# Editing a minibinder against a helix-turn-helix transcriptional regulator

The target is a helix-turn-helix transcriptional regulator: MQHRNLRAEMAREGITMVDLANFLNVRYATVNEKVNGKYRFYYDEALKIKNRFFPNQSLEYLFANDDSQSNTKESESHDYSAVR

The starting binder is: GPPPGPPAPPTREDKRQLAELRREMARRSPRFLRKPAGFSEMAKGMPAEERREAIANLRELFELAVAFAEAERRQ

Backbone model:
Amino acid sequence: MQHRNLRAEMAREGITMVDLANFLNVRYATVNEKVNGKYRFYYDEALKIKNRFFPNQSLEYLFANDDSQSNTKESESHDYSAVR
Amino acid sequence: GPPPGPPAPPTREDKRQLAELRREMARRSPRFLRKPAGFSEMAKGMPAEERREAIANLRELFELAVAFAEAERRQ
Repeated sequence: MQHRNLRAEMAREGITMVDLANFLNVRYATVNEKVNGKYRFYYDEALKIKNRFFPNQSLEYLFANDDSQSNTKESESHDYSAVR
Repeated sequence: GPPPGPPAPPTREDKRQLAELRREMARRSPRFLRKPAGFSEMAKGMPAEERREAIANLRELFELAVAFAEAERRQ
């Protein structure tokens, strides 16, 4: 289960995935896949959710997957370049 | 993932499960789903498989909310 802190705070505050989908103006399936960790939230999406629904919780806490580090398993600067 | 199927109307079972869940929420956690029209309206536009998953996810969230409330009372 990905984003377990986000799910916990959603349960505490009664915020559903439907609420998130409506707020972000995206399909339910998109939010469901992001909350379950199949796809990542963009930074601006995560910030909008935090500011709107969980203003007293840090972004790092809400969206932690493995730990609170910026990169979870490994510090990687993935550097695929479309060389131009 | 694969694209969703076309929107489909709620089945009788979908409506029954949602109605049951709303009664439980009103009884055990009244502030949960303060605006039920939002869920029902979005659910109407969902493909059938997506709606079943959404209902299941809503039930899971509600059960977690009840568990938090019970844990608070036990401390």

Nothing here is measured in a lab: all structures and effects on binding are computed predictions.

1. Problem: What does E72R, near the end of the binder's third helix, do? Solution: The variant is expected to bind about as well as the start. Neither Glu72 nor Arg72 keeps steady contact with the target, and binder Pro4 loses its contact with target Arg27. The starting design remains the parent sequence.

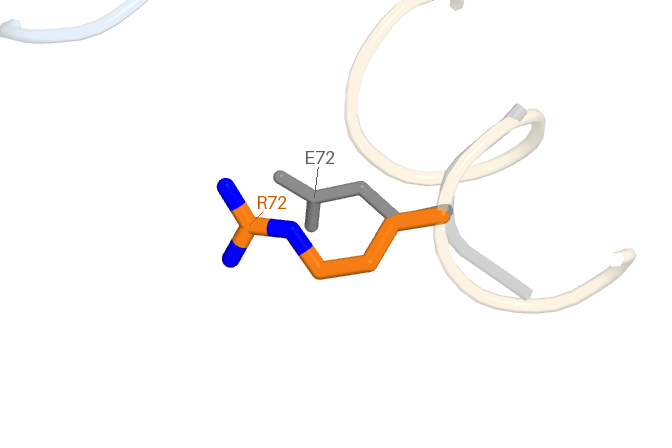
E72R, with the old side chain gray and the new one orange; target residues, blue in close-ups, are too distant to appear here. Only one of the repeated predictions is pictured each time, with dashes for its possible hydrogen bonds; a bond that most other predictions lack is treated as absent in the text.

2. Problem: How does A65L in helix 3 fare? Solution: A weaker binder is expected, so the edit is dropped. Ala65 rests against target Ala11, whereas the larger leucine only grazes it, and binder Pro4 again leaves target Arg27. This spot probably suits a small side chain.

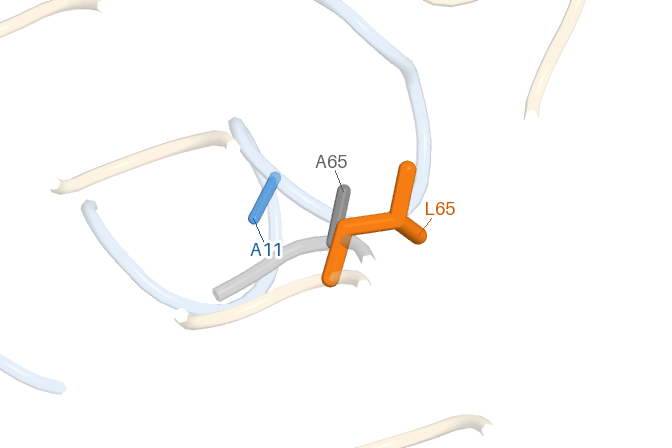
A65L beside target Ala11.

3. Problem: What happens with L61Y and F68W, both in helix 3? Solution: This variant is expected to be a much weaker binder and is set aside. In the parent sequence, Leu61 meets target Met10, Ala11 and Thr16, while Phe68 covers target Ala8, Ala11 and Arg12. The variant cannot be placed reliably on the target, and neither edit can be blamed alone.

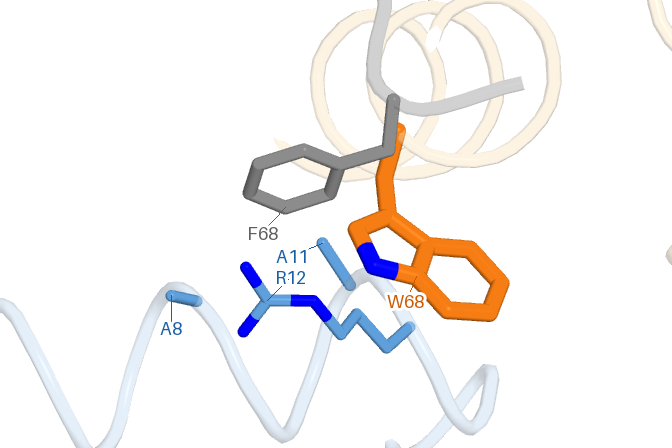
F68W laid onto the parent's pose, with target Ala8, Ala11 and Arg12.

4. Problem: What about G1S at the binder's tip, with A54S in helix 3? Solution: Much weaker binding is expected, and neither edit stays. Beforehand, Gly1 makes a backbone hydrogen bond to target Tyr39, and Ala54 lies against target Tyr28. Afterward there is no dependable bound structure to explain the loss.

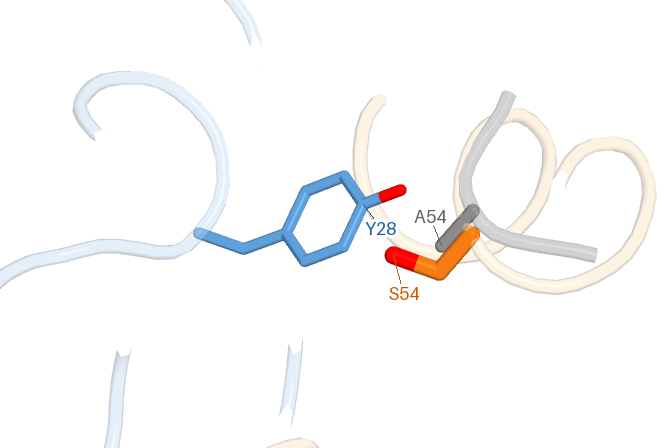
A54S overlaid on the parent's pose, beside target Tyr28.

5. Problem: What comes of pairing P10F in the opening loop with L61W? Solution: The pair is expected to make a much stronger binder and enters the parent sequence. Position 10 has no lasting target contact either way. Trp61 keeps leucine's contacts with target Ala11 and Thr16, adds Gly14 and Ile15, and hydrogen bonds to the target backbone at Met10 and Ile15. Its broad ring and NH donor plausibly explain the gain, though the edits are not tested separately.

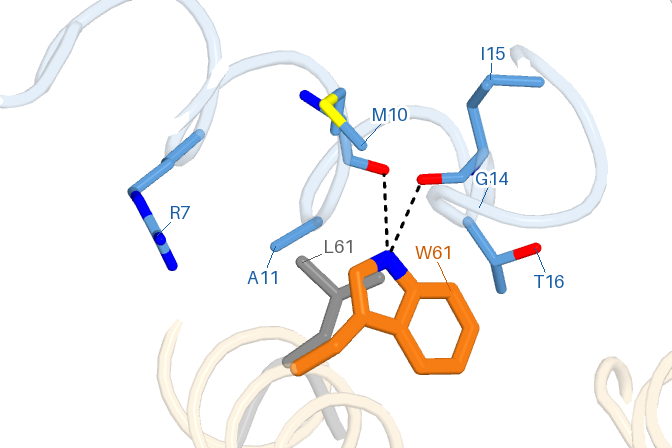
L61W among target Arg7, Met10, Ala11, Gly14, Ile15 and Thr16.

6. Problem: How does E50A in helix 3 affect binding? Solution: The expectation is a much weaker binder, so Glu50 stays. The glutamate touches target Ala29 and hydrogen bonds to its backbone. Alanine's short side chain cannot make that bond, and the variant finds no convincing placement. Lost reach may be part of the cause.

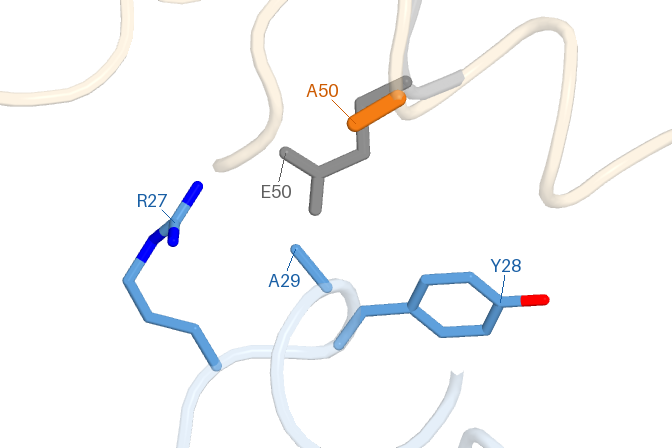
E50A on the parent's pose, with target Arg27, Tyr28 and Ala29.

7. Problem: What do N57Y and F68Q do together in helix 3? Solution: They are expected to weaken binding greatly and are discarded. Asn57 touches target Met17 and hydrogen bonds to Tyr28 and Asn32, while binder Phe68 covers the patch around target Ala11. The variant's position is uncertain; losing either the compact amide or the nonpolar ring could matter.

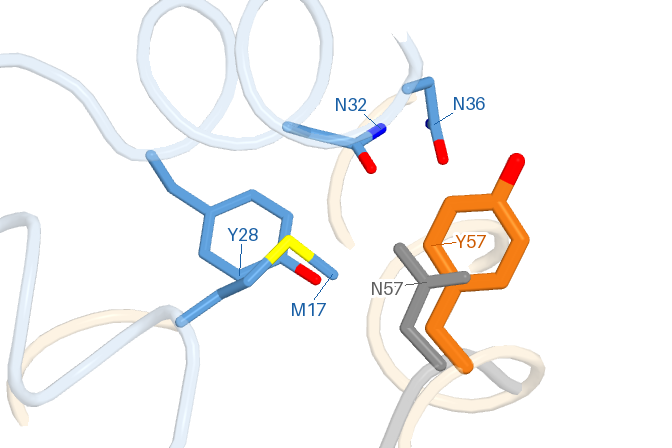
N57Y on the parent's pose, with target Met17, Tyr28, Asn32 and Asn36.

8. Problem: And M42W in helix 2, combined with A65V? Solution: This is expected to be a far weaker binder, leaving the parent sequence unchanged. Met42 nestles among target Val18, Ala21 and Tyr28, and binder Ala65 meets target Ala11. Both replacements add bulk, so crowding is plausible, but no trustworthy complex emerges to show it.

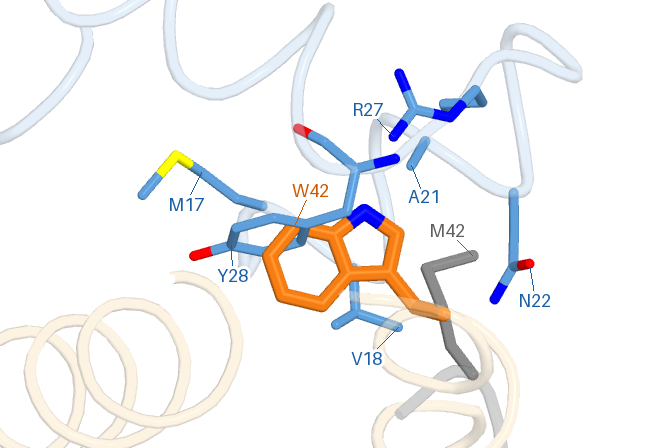
M42W on the parent's pose, with target residues including Val18, Ala21 and Tyr28.

9. Problem: What follows from the loop edit R31L plus W61Q? Solution: The variant is expected to be a weaker binder and is not kept. Arg31 only brushes target Arg12, whereas Leu31 contacts target Glu13. Gln61 preserves both hydrogen bonds to the target backbone but stops packing against Gly14, Ile15 and Thr16, suggesting that tryptophan's surface matters too.

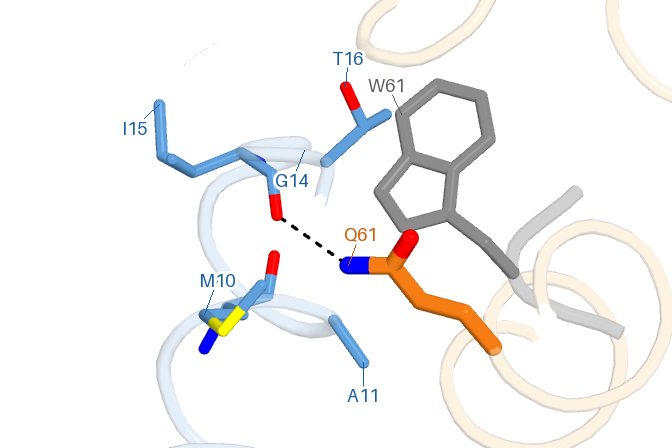
W61Q with target Met10, Ala11, Gly14, Ile15 and Thr16.

10. Problem: Does G38E in helix 2 change anything? Solution: A stronger binder is expected, and Glu38 joins the parent sequence. Gly38 hardly reaches target Val18, while the glutamate sits near the similarly charged target Asp19. Packing is also lost between binder Pro4 and target Arg27, and between binder Glu50 and target Ala29. These contacts do not explain the gain; replacing glycine may steady the helix.

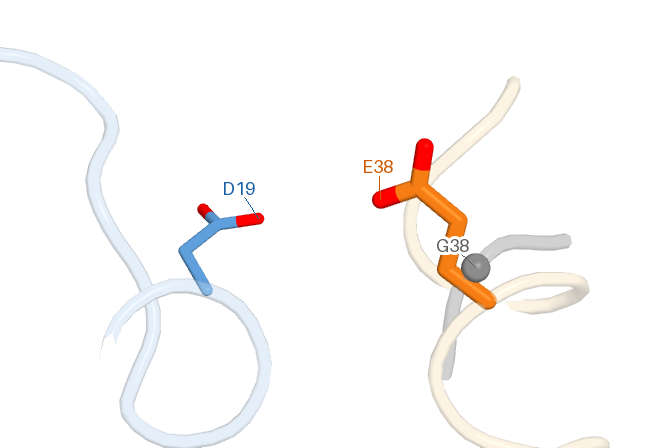
G38E near target Asp19.

11. Problem: How do M42K, W61L and A67R fare together? Solution: They are expected to give a much weaker binder, so none is retained. Lys42 trades methionine's contacts with target Ala21 and Tyr28 for a salt bridge to Asp19 and a backbone hydrogen bond to Asn22. Binder Leu61 regains target Met10 but loses Gly14 and Ile15, hydrogen bond included. Position 67 stays off the interface. The new polar contacts apparently cannot make up for what is lost.

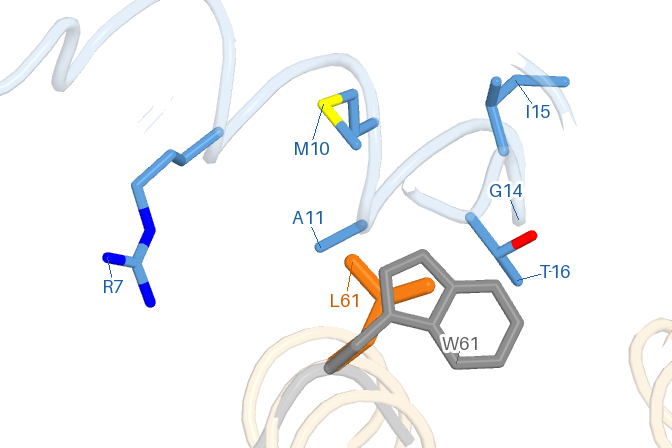
W61L among target Arg7, Met10, Ala11, Gly14, Ile15 and Thr16.

12. Problem: What is the effect of A54G, F68L and E72R along helix 3? Solution: The result is expected to be a stronger binder and becomes the parent sequence. Gly54 mostly withdraws from target Tyr28, and Leu68 keeps target Ala8 and Arg12 but loses Ala11. Arg72 puts a like charge near target Arg12, which Glu72 only skimmed. Elsewhere, binder Phe39 gains target Tyr28, and binder Glu50 bonds to target Ala29's backbone. The helices may settle better, but no single edit can take the credit.

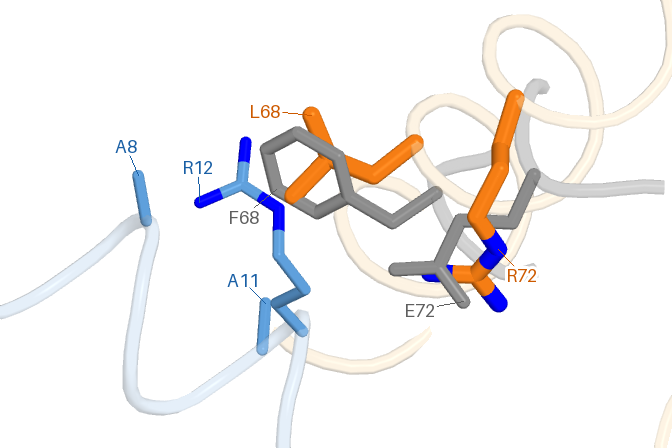
F68L and E72R with target Ala8, Ala11 and Arg12.

13. Problem: What does E50M do? Solution: Expected binding is about unchanged, and Glu50 stays. Methionine gives up a salt bridge to target Arg27 and the bond to Ala29's backbone, but lies against Tyr28 and Ala29. Binder Asn57 also gains target Met17. A long nonpolar side chain can apparently compensate where alanine cannot.

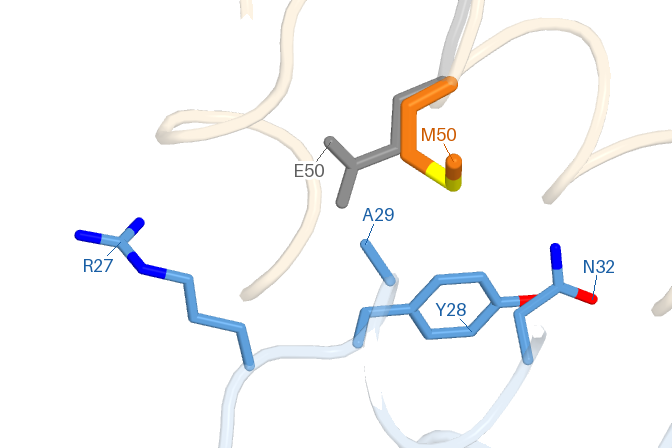
E50M with target Arg27, Tyr28, Ala29 and Asn32.

14. Problem: Where do G54S, N57S and L64A, all in helix 3, lead? Solution: A much weaker binder is expected, and the parent sequence stands. Ser54 gains contact with target Tyr28, but Ser57 loses asparagine's hydrogen bonds to target Tyr28 and Asn32, and Ala64, unlike leucine, scarcely reaches target Ala11. Binder Glu50 and Glu53 also lose hydrogen bonds, although Trp61 gains one. The shorter side chains may loosen this helix's grip.

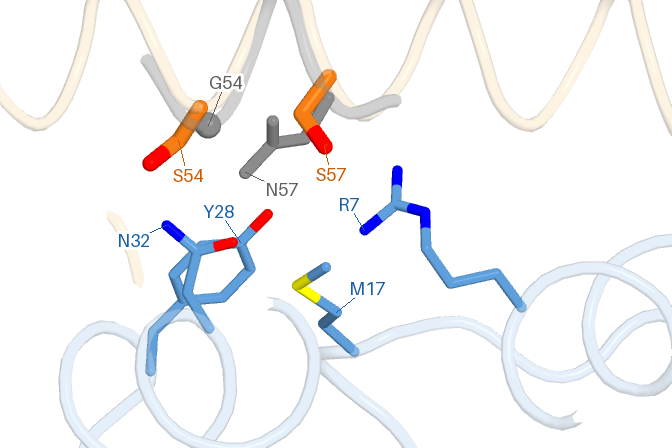
N57S and G54S with target Arg7, Met17, Tyr28 and Asn32.

15. Problem: What about K35Q in helix 2, with E50F? Solution: This pair is expected to bind far more weakly and is dropped. Gln35 still touches target Thr16 but lacks lysine's salt bridge to Asp19 and hydrogen bond to Gly14's backbone. Binder Phe50 exchanges glutamate's polar contacts for packing against target Tyr28, Ala29 and Asn32. The binder shifts, perhaps because both charged anchors are gone.

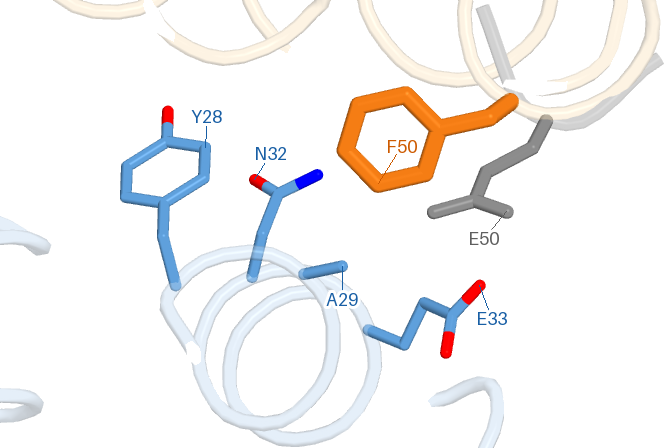
E50F with target Tyr28, Ala29, Asn32 and Glu33, the old binder laid onto the new pose.

16. Problem: How does R31F combine with E50K? Solution: The variant is expected to be a much weaker binder, so neither edit carries forward. The binder moves: position 31 leaves target Arg12 for Tyr80 and Ser81, position 50 leaves target Arg27 and Ala29 for Asn25, and binder Phe32 loses target Gly14. Repulsion between the new lysine and target Arg27 may contribute.

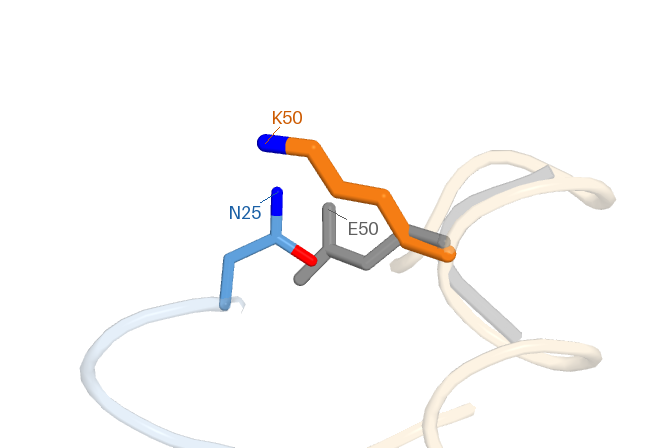
E50K near target Asn25, the old binder laid onto the new pose.

17. Problem: What if G54S and N57S come with L68F? Solution: Much weaker binding is again expected, and the edits are discarded. Ser54 meets target Tyr28 and Phe68 regains target Ala11. Ser57 keeps a hydrogen bond to target Tyr28 but not Asn32, and binder Glu50 and Glu53 lose their bonds to target Ala29 and Asn32. The serine pair, shared with variant 14, is the likely cause.

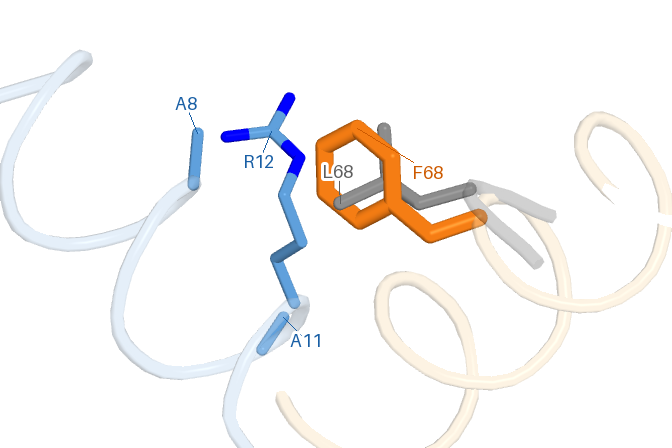
L68F with target Ala8, Ala11 and Arg12.

18. Problem: Does L68I make a difference? Solution: It is expected to be a comparable binder, so Leu68 remains. Both side chains rest on target Ala8 and Arg12, consistent with their similar size and nonpolar character.

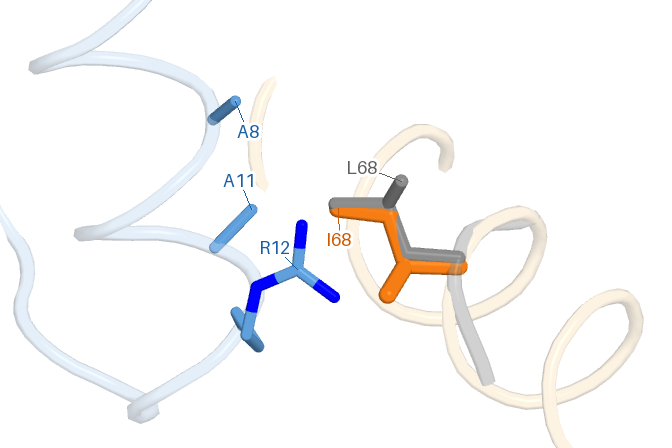
L68I with target Ala8, Ala11 and Arg12.

## The best design and what the target wants

Variant 12 is the best overall. It carries P10F, G38E, A54G, L61W, F68L and E72R, has a confidently modelled interface, and is expected to be a much stronger binder than the start.

Its sequence is: GPPPGPPAPFTREDKRQLAELRREMARRSPRFLRKPAEFSEMAKGMPAEERREGIANLREWFELAVALAEARRRQ

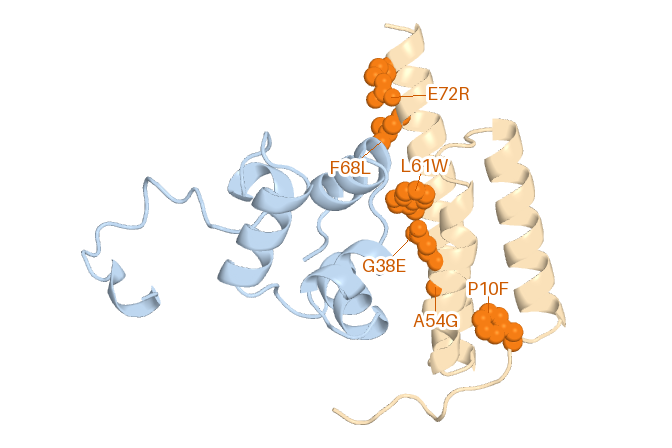
The final complex, with the target pale blue, the binder pale orange and side chains that differ from the start as orange spheres.

Around target Ala11 and the following loop, the predictions favor binder Trp61, which combines broad packing with a hydrogen bond to the backbone. Nearby on the binder, they favor Leu64, a small Ala65, and leucine or isoleucine at 68.

Around target Val18 and Tyr28, they favor nonpolar cover from binder Phe39, Met42 and Met46. Polar anchors complete the interface: binder Asn57 and Glu53 bond to target Asn32, binder Lys35 pairs with target Asp19, and binder Glu50 pairs with target Arg27, though methionine does about as well at 50. Glutamate is preferred to glycine at 38, for reasons the contacts do not show.

The predictions argue against alanine at 50 and leucine at 65. With less certainty, because the edits come in combinations, they also discourage replacing Trp61, Asn57, Met42 or Lys35, or placing serine at 54 or lysine or phenylalanine at 50.